Our target was the double-stranded RNA-binding domain of ribonuclease 3 from Dehalococcoides mccartyi: DYKSRLQELIQAQLQLTPRYRITNFSGPEHNRLFIAEVYAEDRVFAEGSGRSKKEAETNAAKVALQQFEN

The starting binder was this nanobody: EVQLVESGGGLVQPGGSLRLSCAASGVTEDFFVVGWFRQAPGKGREFVATHLSGRRSSRTNYADSVKGRFTISRDNAGNSVYLQMNSLRAEDTAVYYCLFVSTSRRRRGTIYQYWGQGTQVTVSS

The two are predicted to dock like this:
Amino acid sequence: DYKSRLQELIQAQLQLTPRYRITNFSGPEHNRLFIAEVYAEDRVFAEGSGRSKKEAETNAAKVALQQFEN
Amino acid sequence: EVQLVESGGGLVQPGGSLRLSCAASGVTEDFFVVGWFRQAPGKGREFVATHLSGRRSSRTNYADSVKGRFTISRDNAGNSVYLQMNSLRAEDTAVYYCLFVSTSRRRRGTIYQYWGQGTQVTVSS
């Protein structure tokens, strides 16, 4: 689970806790696209999208992990 | 290019004190996390202390093993971080590394991590 991995990594390395928010959505009710941001201390780490809020958050976590693992 | 310059390590007797310094040079960035880690011979790198800059206030965190003995601080410009180490013990012997973390001014959602090269602290009678 990307959200759990991100939390473990940045708590261990930076003493930060990730938070998520939905910043936008679009499309008809049956085919919505959600945009999520993952952030800590009011700094945005990454953005992700998905067909559900949970998917968008998970994808944001995935992008954030790539920045810390690189 | 951000470069970190560490200083202040050395040899000290148990009970003594040292002050570590780490200064970032180069392009000005939003260094919202600065901190110190250490690595003893044969062990993994472990957390020592962090200073987190919020919009209205800052927070510090310490490893349990150093609480009450070590103090992290940061200059007003935010480009230098310090670690005051008091009541030093043999188990504090390690290479100490500073860490600076920033966000990109040009790209929302981009994080940069910068590690120092390390400074040796040896506590020995």

The site combined two target helices, bearing Q13 and L14 on one and Q67 and F68 on the other, with neighboring loops and a strand running through R43, V44 and F45. Residues are numbered sequentially along each chain, without an antibody scheme. Every structure and effect on binding came from computation, not experiment. Each trial modified the best design so far, which I'll call the template.

Trial 1 combined D30->A and F32->V in CDR1, L52->M in CDR2 and T103->K in CDR3. On the target, D30 had formed a salt bridge with R43, F32 had rested on R43 and F45, L52 on L16 and E41, and T103 on R43. With these in place, the binder was predicted to fall far below the template. No reliable pose emerged, but three substitutions altered partners of the target's R43, so disruption there seemed plausible.

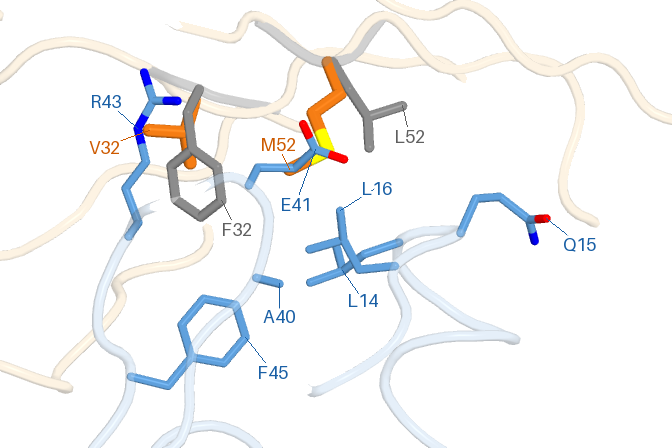
L52->M and F32->V, overlaid on the template's pose near target L16, E41, R43 and F45, with old side chains gray, new ones orange and target residues blue. Here and below, any dashes link polar atoms that lie close in one sampled model; only those that persist from model to model count as bonds in the text.

Trial 2 tried L52->K alone, replacing the leucine that lay against target L16 and E41. The computed verdict was inconsequential, and the template stayed. The lysine touched target Q15 and E41 and hydrogen-bonded to the Q15 backbone, perhaps making up for the lost hydrophobic contact.

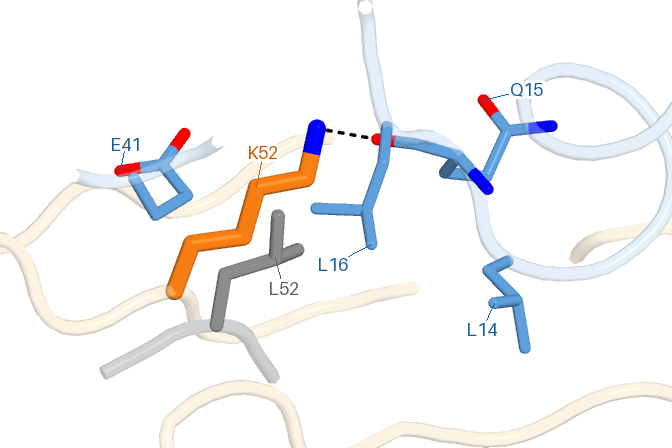
L52->K beside target Q15, L16 and E41.

Trial 3 made R108->K and I111->P in CDR3. R108 had paired with target E37, near R21 and V44, while I111 had contacted target F45 and F68 and formed a backbone hydrogen bond with Q67. The variant was predicted to engage the target less strongly than the template did. Its pose was uncertain. Lysine preserves the charge, whereas proline removes a backbone NH, making proline my suspect, though neither was tested alone.

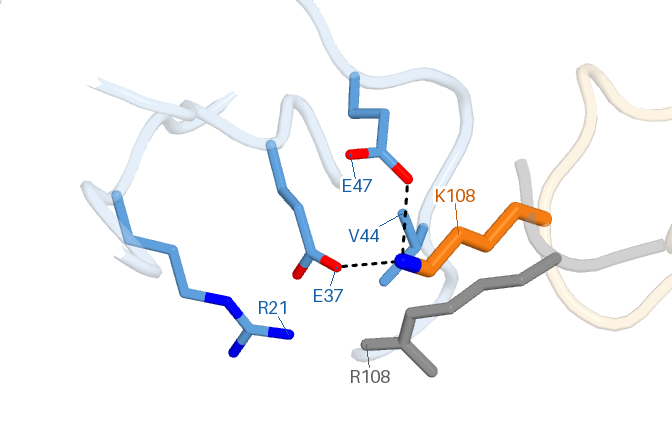
R108->K near target R21, E37 and V44.

Trial 4 introduced G109->D, at a CDR3 glycine that had made a backbone hydrogen bond to target Q67. Predicted binding worsened. There was no dependable pose, but an acid here might have been repelled by the target's nearby E47.

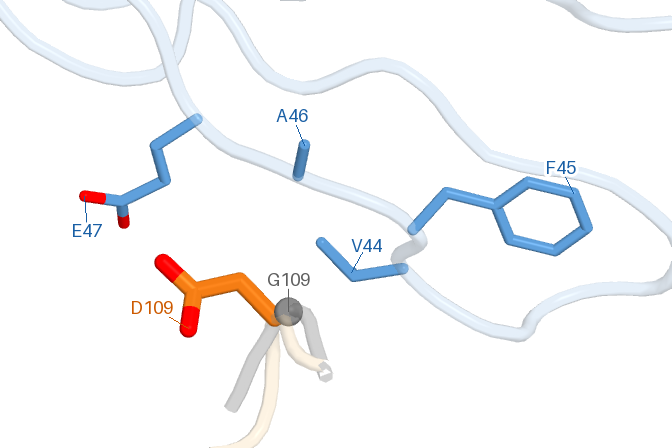
G109->D near target V44, A46 and E47.

Trial 5 paired R55->K in CDR2, where arginine had formed a salt bridge with target D42, with G109->P, at that same glycine. Incorporating both was predicted to boost affinity, and this became the template. K55 kept the salt bridge, P109 settled onto target V44, A46 and E47, and the binder's R105 now paired with target E37. Proline may have stiffened the loop while adding nonpolar contact, although the two substitutions weren't separated.

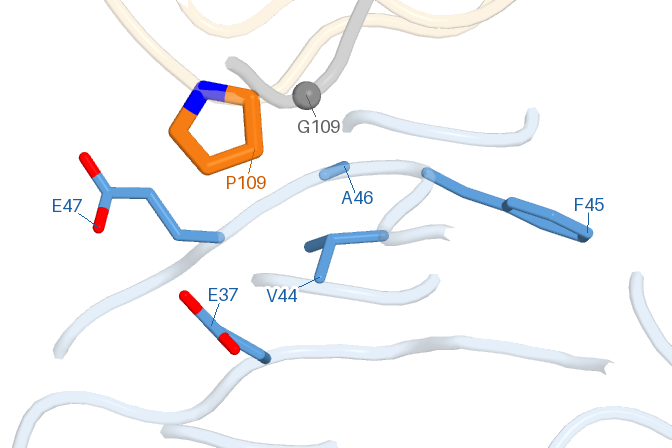
G109->P with target V44, F45, A46 and E47.

Trial 6 combined D30->N, V101->D, R105->G and R108->S. On the target, D30 had paired with R43, V101 had touched L14, R105 had reached E37 and V44, and R108 had only grazed E47. With these in place, the modelled binder badly underperformed the template. No pose could be trusted. Removing two salt bridges while putting an acid beside a leucine offered several possible causes.

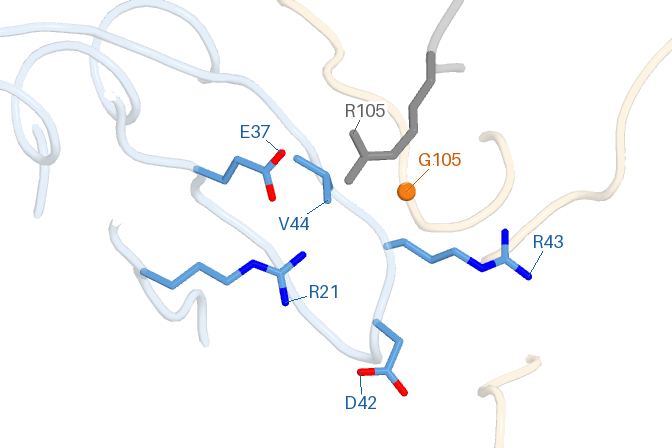
R105->G, overlaid on the template's pose near target R21, E37 and V44.

Trial 7 made F32->Y, S53->P, R105->F and P109->K. F32 had lain on target R43 and F45, S53 had brushed R43, R105 had paired with E37, and P109 had covered V44, A46 and E47. The computed verdict was strongly detrimental. The model settled on no clear pose, perhaps because both CDR3 contacts around target V44 had changed at once.

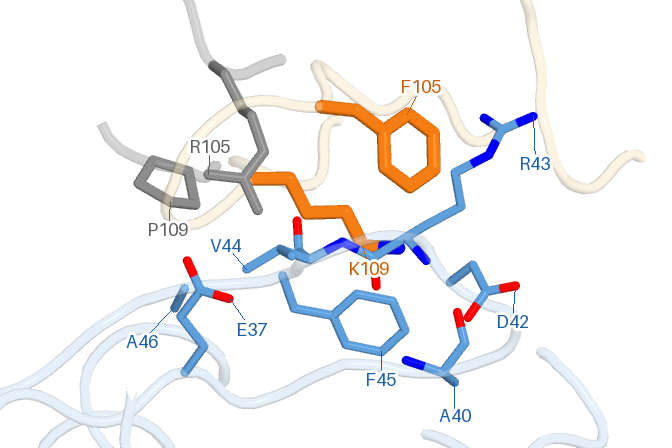
P109->K and R105->F, overlaid on the template's pose near target E37, V44 and A46.

Trial 8 took two CDR3 arginines, with R105->L and R106->D. R105 had contacted target E37 and V44, whereas R106 had no lasting partner. This variant was predicted to engage the target less strongly than the template did. Neither new residue held a contact, and the binder's I111 lost its backbone hydrogen bond with target F45. Losing the E37 salt bridge was a likely contributor, though the added acid could also have mattered.

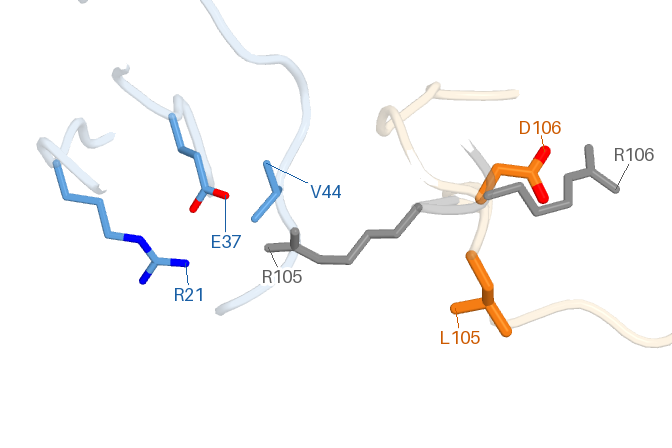
R105->L and R106->D near target R21, E37 and V44.

Trial 9 combined D30->T, K55->R, R108->S and I111->V. D30 and K55 had paired with target R43 and D42, R108 had skimmed E47, and I111 had sat on F45, Q67 and F68. Predicted binding held, and the template was unchanged. Both salt bridges disappeared, while V111 kept the isoleucine's contacts and the binder's F32 gained target L16. So those bridges appeared dispensable, at least in this combination.

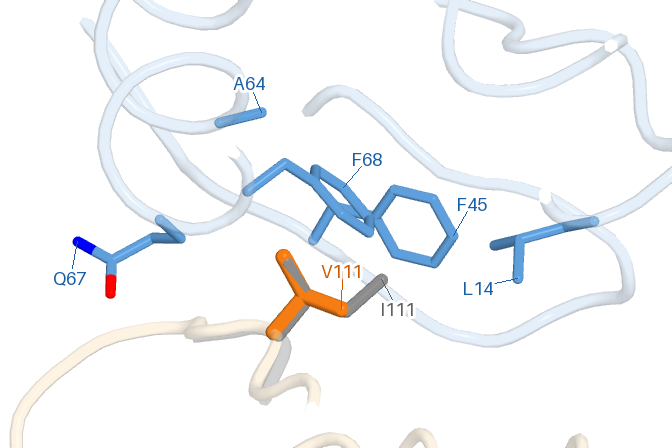
I111->V beside target F45, Q67 and F68.

Trial 10 made L99->G and Q113->W in CDR3. L99 had lightly touched target Q13 and L14, and Q113 had rested on target F68, hydrogen-bonding to its backbone. Incorporating the pair was predicted to reduce affinity. Tryptophan spread over target I10, Q13, L14 and F68, but the hydrogen bond went, G99 made no stable contact, and the binder's V101 left L14. The extra bulk apparently didn't repay those losses.

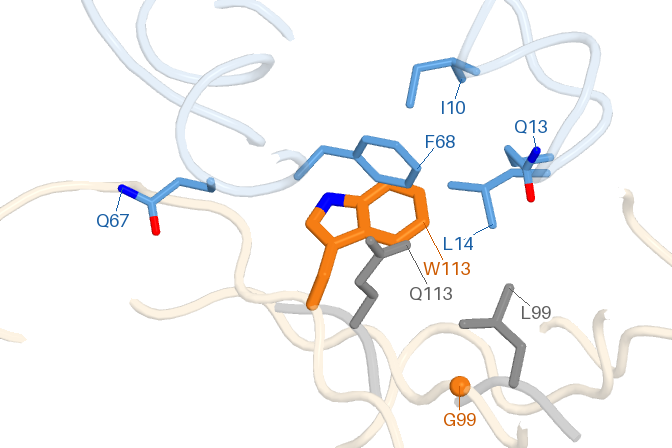
Q113->W and L99->G near target I10, Q13, L14 and F68.

Trial 11 returned to the leucine against target L16 and E41, with L52->S. With serine in place, the binder was predicted to outbind the template, and so replaced it. S52 hydrogen-bonded to target E41, and the binder's S53 and T103 regained contact with target R43, although R59 lost its salt bridge to E41. A small hydroxyl probably suited this acidic spot and let neighboring residues approach, which the longer lysine may not have allowed.

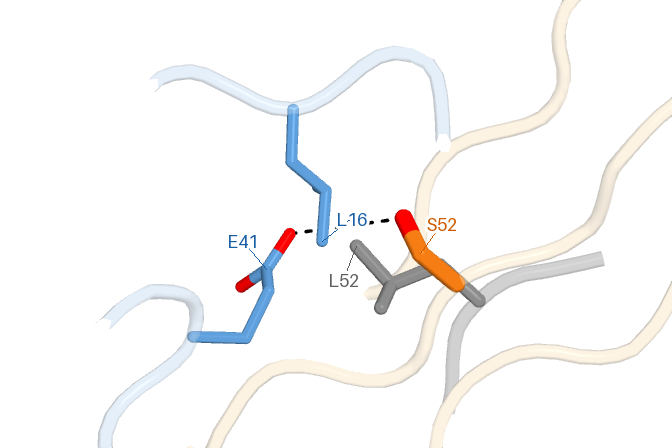
L52->S beside target L16 and E41.

Trial 12 combined F32->S, S52->L, L99->Y and I111->V. On the target, F32 had covered E41, R43 and F45, S52 had bonded to E41, L99 had grazed Q13 and L14, and I111 had held F45, Q67 and F68. The predicted verdict was severely detrimental, with no convincing pose. Reversing the serine substitution presumably cost something, and removing the aromatic ring at 32 may have cost more.

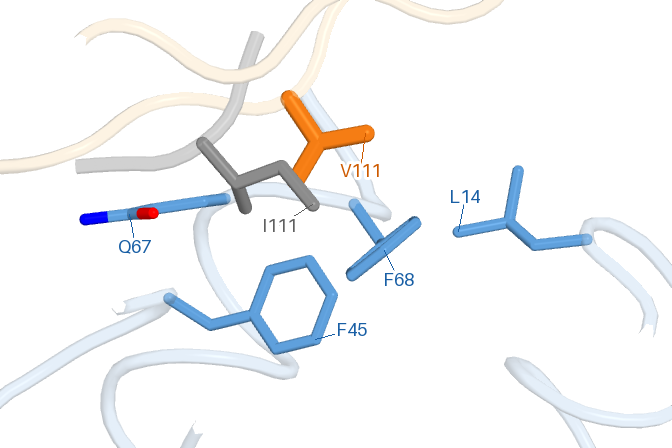
I111->V near target L14, F45, Q67 and F68.

Trial 13 tested R59->F, at a CDR2 arginine that made only glancing contact with target Q15 and E41. The variant was predicted to engage the target far less strongly than the template did. No credible pose was found, and such faint contacts didn't explain the drop. Perhaps positive charge near E41 mattered even without a steady salt bridge.

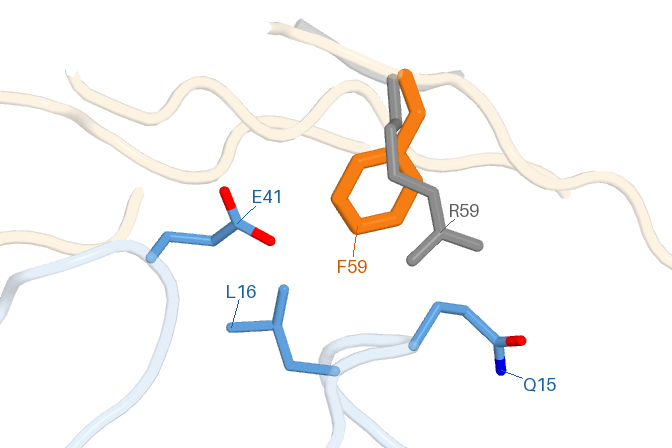
R59->F near target Q15, L16 and E41.

Trial 14 paired D30->G with R105->Y, at the residues that had formed salt bridges with target R43 and E37, respectively. Predicted binding worsened sharply. Tyrosine still touched target V44 and hydrogen-bonded to E37, but G30 had no partner, and the binder's S52 and S53 lost their hydrogen bonds. A neutral hydroxyl may have been a poor stand-in for arginine, though glycine could also have loosened CDR1.

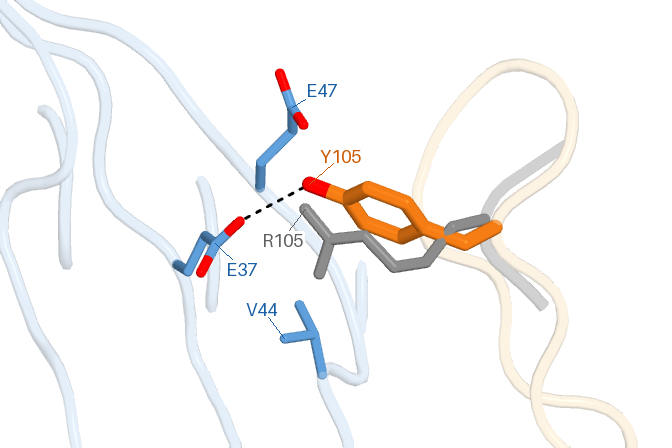
R105->Y beside target E37 and V44.

Trial 15 made T50->E, G54->L, L99->I and I111->V. T50 and L99 had sat at the fringe of target Q13 and L14, G54 just beside E41 and R43, and I111 on F45, Q67 and F68. Incorporating these was predicted to reduce affinity greatly, and the pose was unresolved. Since valine at 111 had been tolerated earlier, I suspected the added charge or bulk in CDR2.

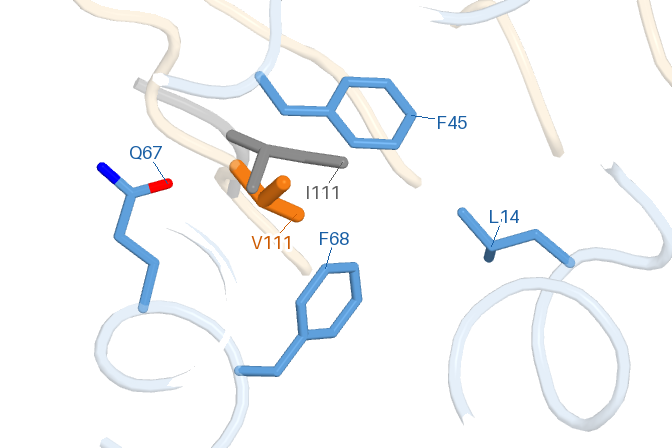
I111->V, overlaid on the template's pose near target F45, Q67 and F68.

Trial 16 combined V33->F, S53->T, T110->V and I111->V. On the target, V33 had scarcely reached L14 and L16, S53 had made a backbone hydrogen bond to R43, T110 had touched Q67, and I111 had held F45, Q67 and F68. With these in place, the binder was predicted to outbind the template, and all four were carried forward. F33 packed against target L14, T53 kept the hydrogen bond, V110 made only slight contact, and V111 retained its three partners. The binder's R59 also recovered its salt bridge with target E41. The larger ring may have filled space beside L14, but no substitution was isolated.

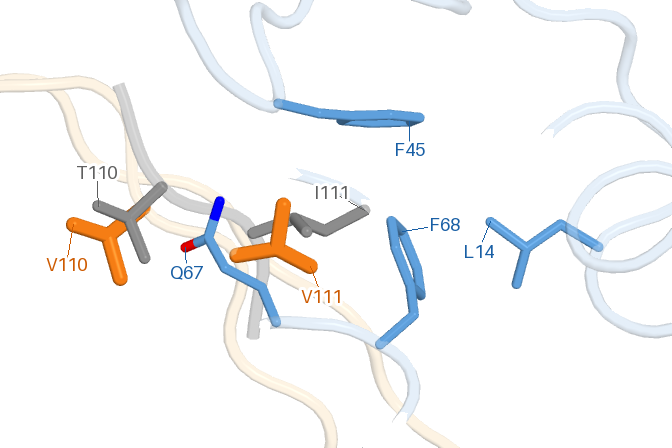
I111->V and T110->V beside target F45, Q67 and F68.

Trial 17 made D30->G, S58->D, P109->G and V110->T. D30 had paired with target R43, S58 had no regular partner, P109 had lain on V44, A46 and E47, and V110 had brushed F45 and Q67. The computed verdict was heavily detrimental. No firm pose was available, but two new glycines could have loosened the loops while giving up side-chain contacts.

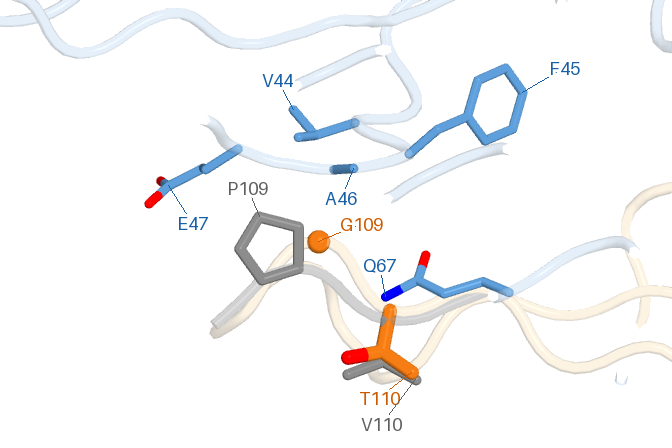
P109->G and V110->T near target V44, A46, E47 and Q67.

Trial 18 combined F33->V, T53->R, P109->Y and Q113->E. On the target, F33 had contacted L14, T53 had bonded to R43, P109 had covered V44, A46 and E47, and Q113 had bonded to Q13 and F68. The variant was predicted to engage the target much less strongly than the template did. Its pose remained doubtful. Arginine beside target R43 might have been repelled, and tyrosine might not have fitted the proline's space.

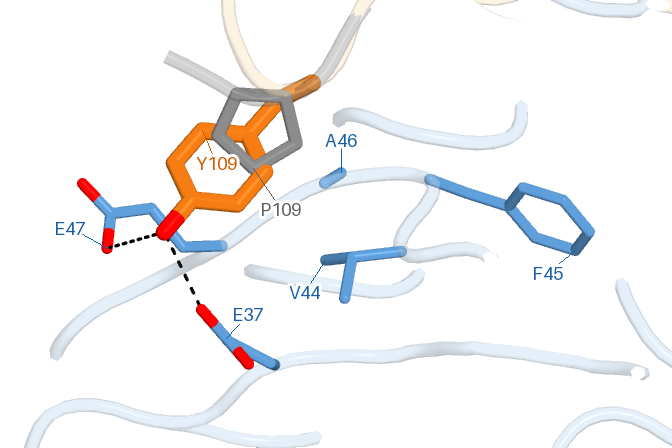
P109->Y near target V44, A46 and E47.

The best design overall came from trial 16, carrying V33->F, L52->S, S53->T, R55->K, G109->P, T110->V and I111->V. It was predicted to bind far better than the starting nanobody, with moderate confidence in the modelled interface.

Here is its sequence: EVQLVESGGGLVQPGGSLRLSCAASGVTEDFFFVGWFRQAPGKGREFVATHSTGKRSSRTNYADSVKGRFTISRDNAGNSVYLQMNSLRAEDTAVYYCLFVSTSRRRRPVVYQYWGQGTQVTVSS

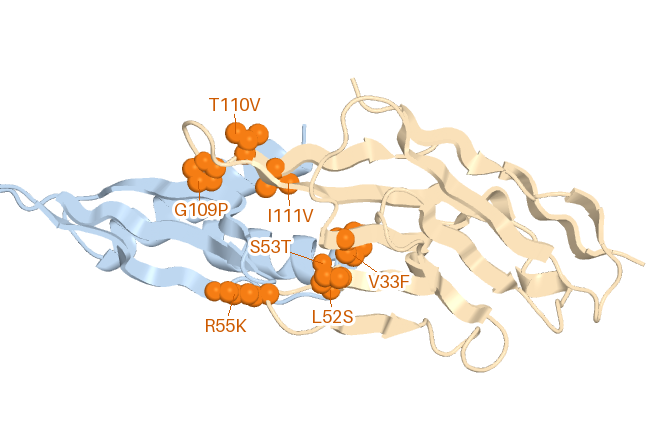
The final complex, with the target pale blue, the binder pale orange and side chains that differ from the start shown as orange spheres.

So what did this target want? The predictions favored nonpolar contact along its strand and helices: phenylalanine at binder position 32 against R43 and F45, another at 33 against L14, proline at 109 over V44 and A46, and valine or isoleucine at 111 against F45 and F68. Around these they favored polar partners: serine at 52 and arginine at 59 for target E41, arginine at 105 for E37, and glutamine at 113 for the F68 backbone. The binder's D30 and K55 met target R43 and D42, but seemed more negotiable.

The clearest things to avoid were aspartate at 109 and phenylalanine at 59, each unfavorable on its own, as the evidence for serine at 52 was also unconfounded. The other preferences rested on grouped substitutions. With that caution, the predictions also argued against replacing F32, R105 or P109, putting proline at 111, or crowding CDR2 at positions 50, 53 and 54.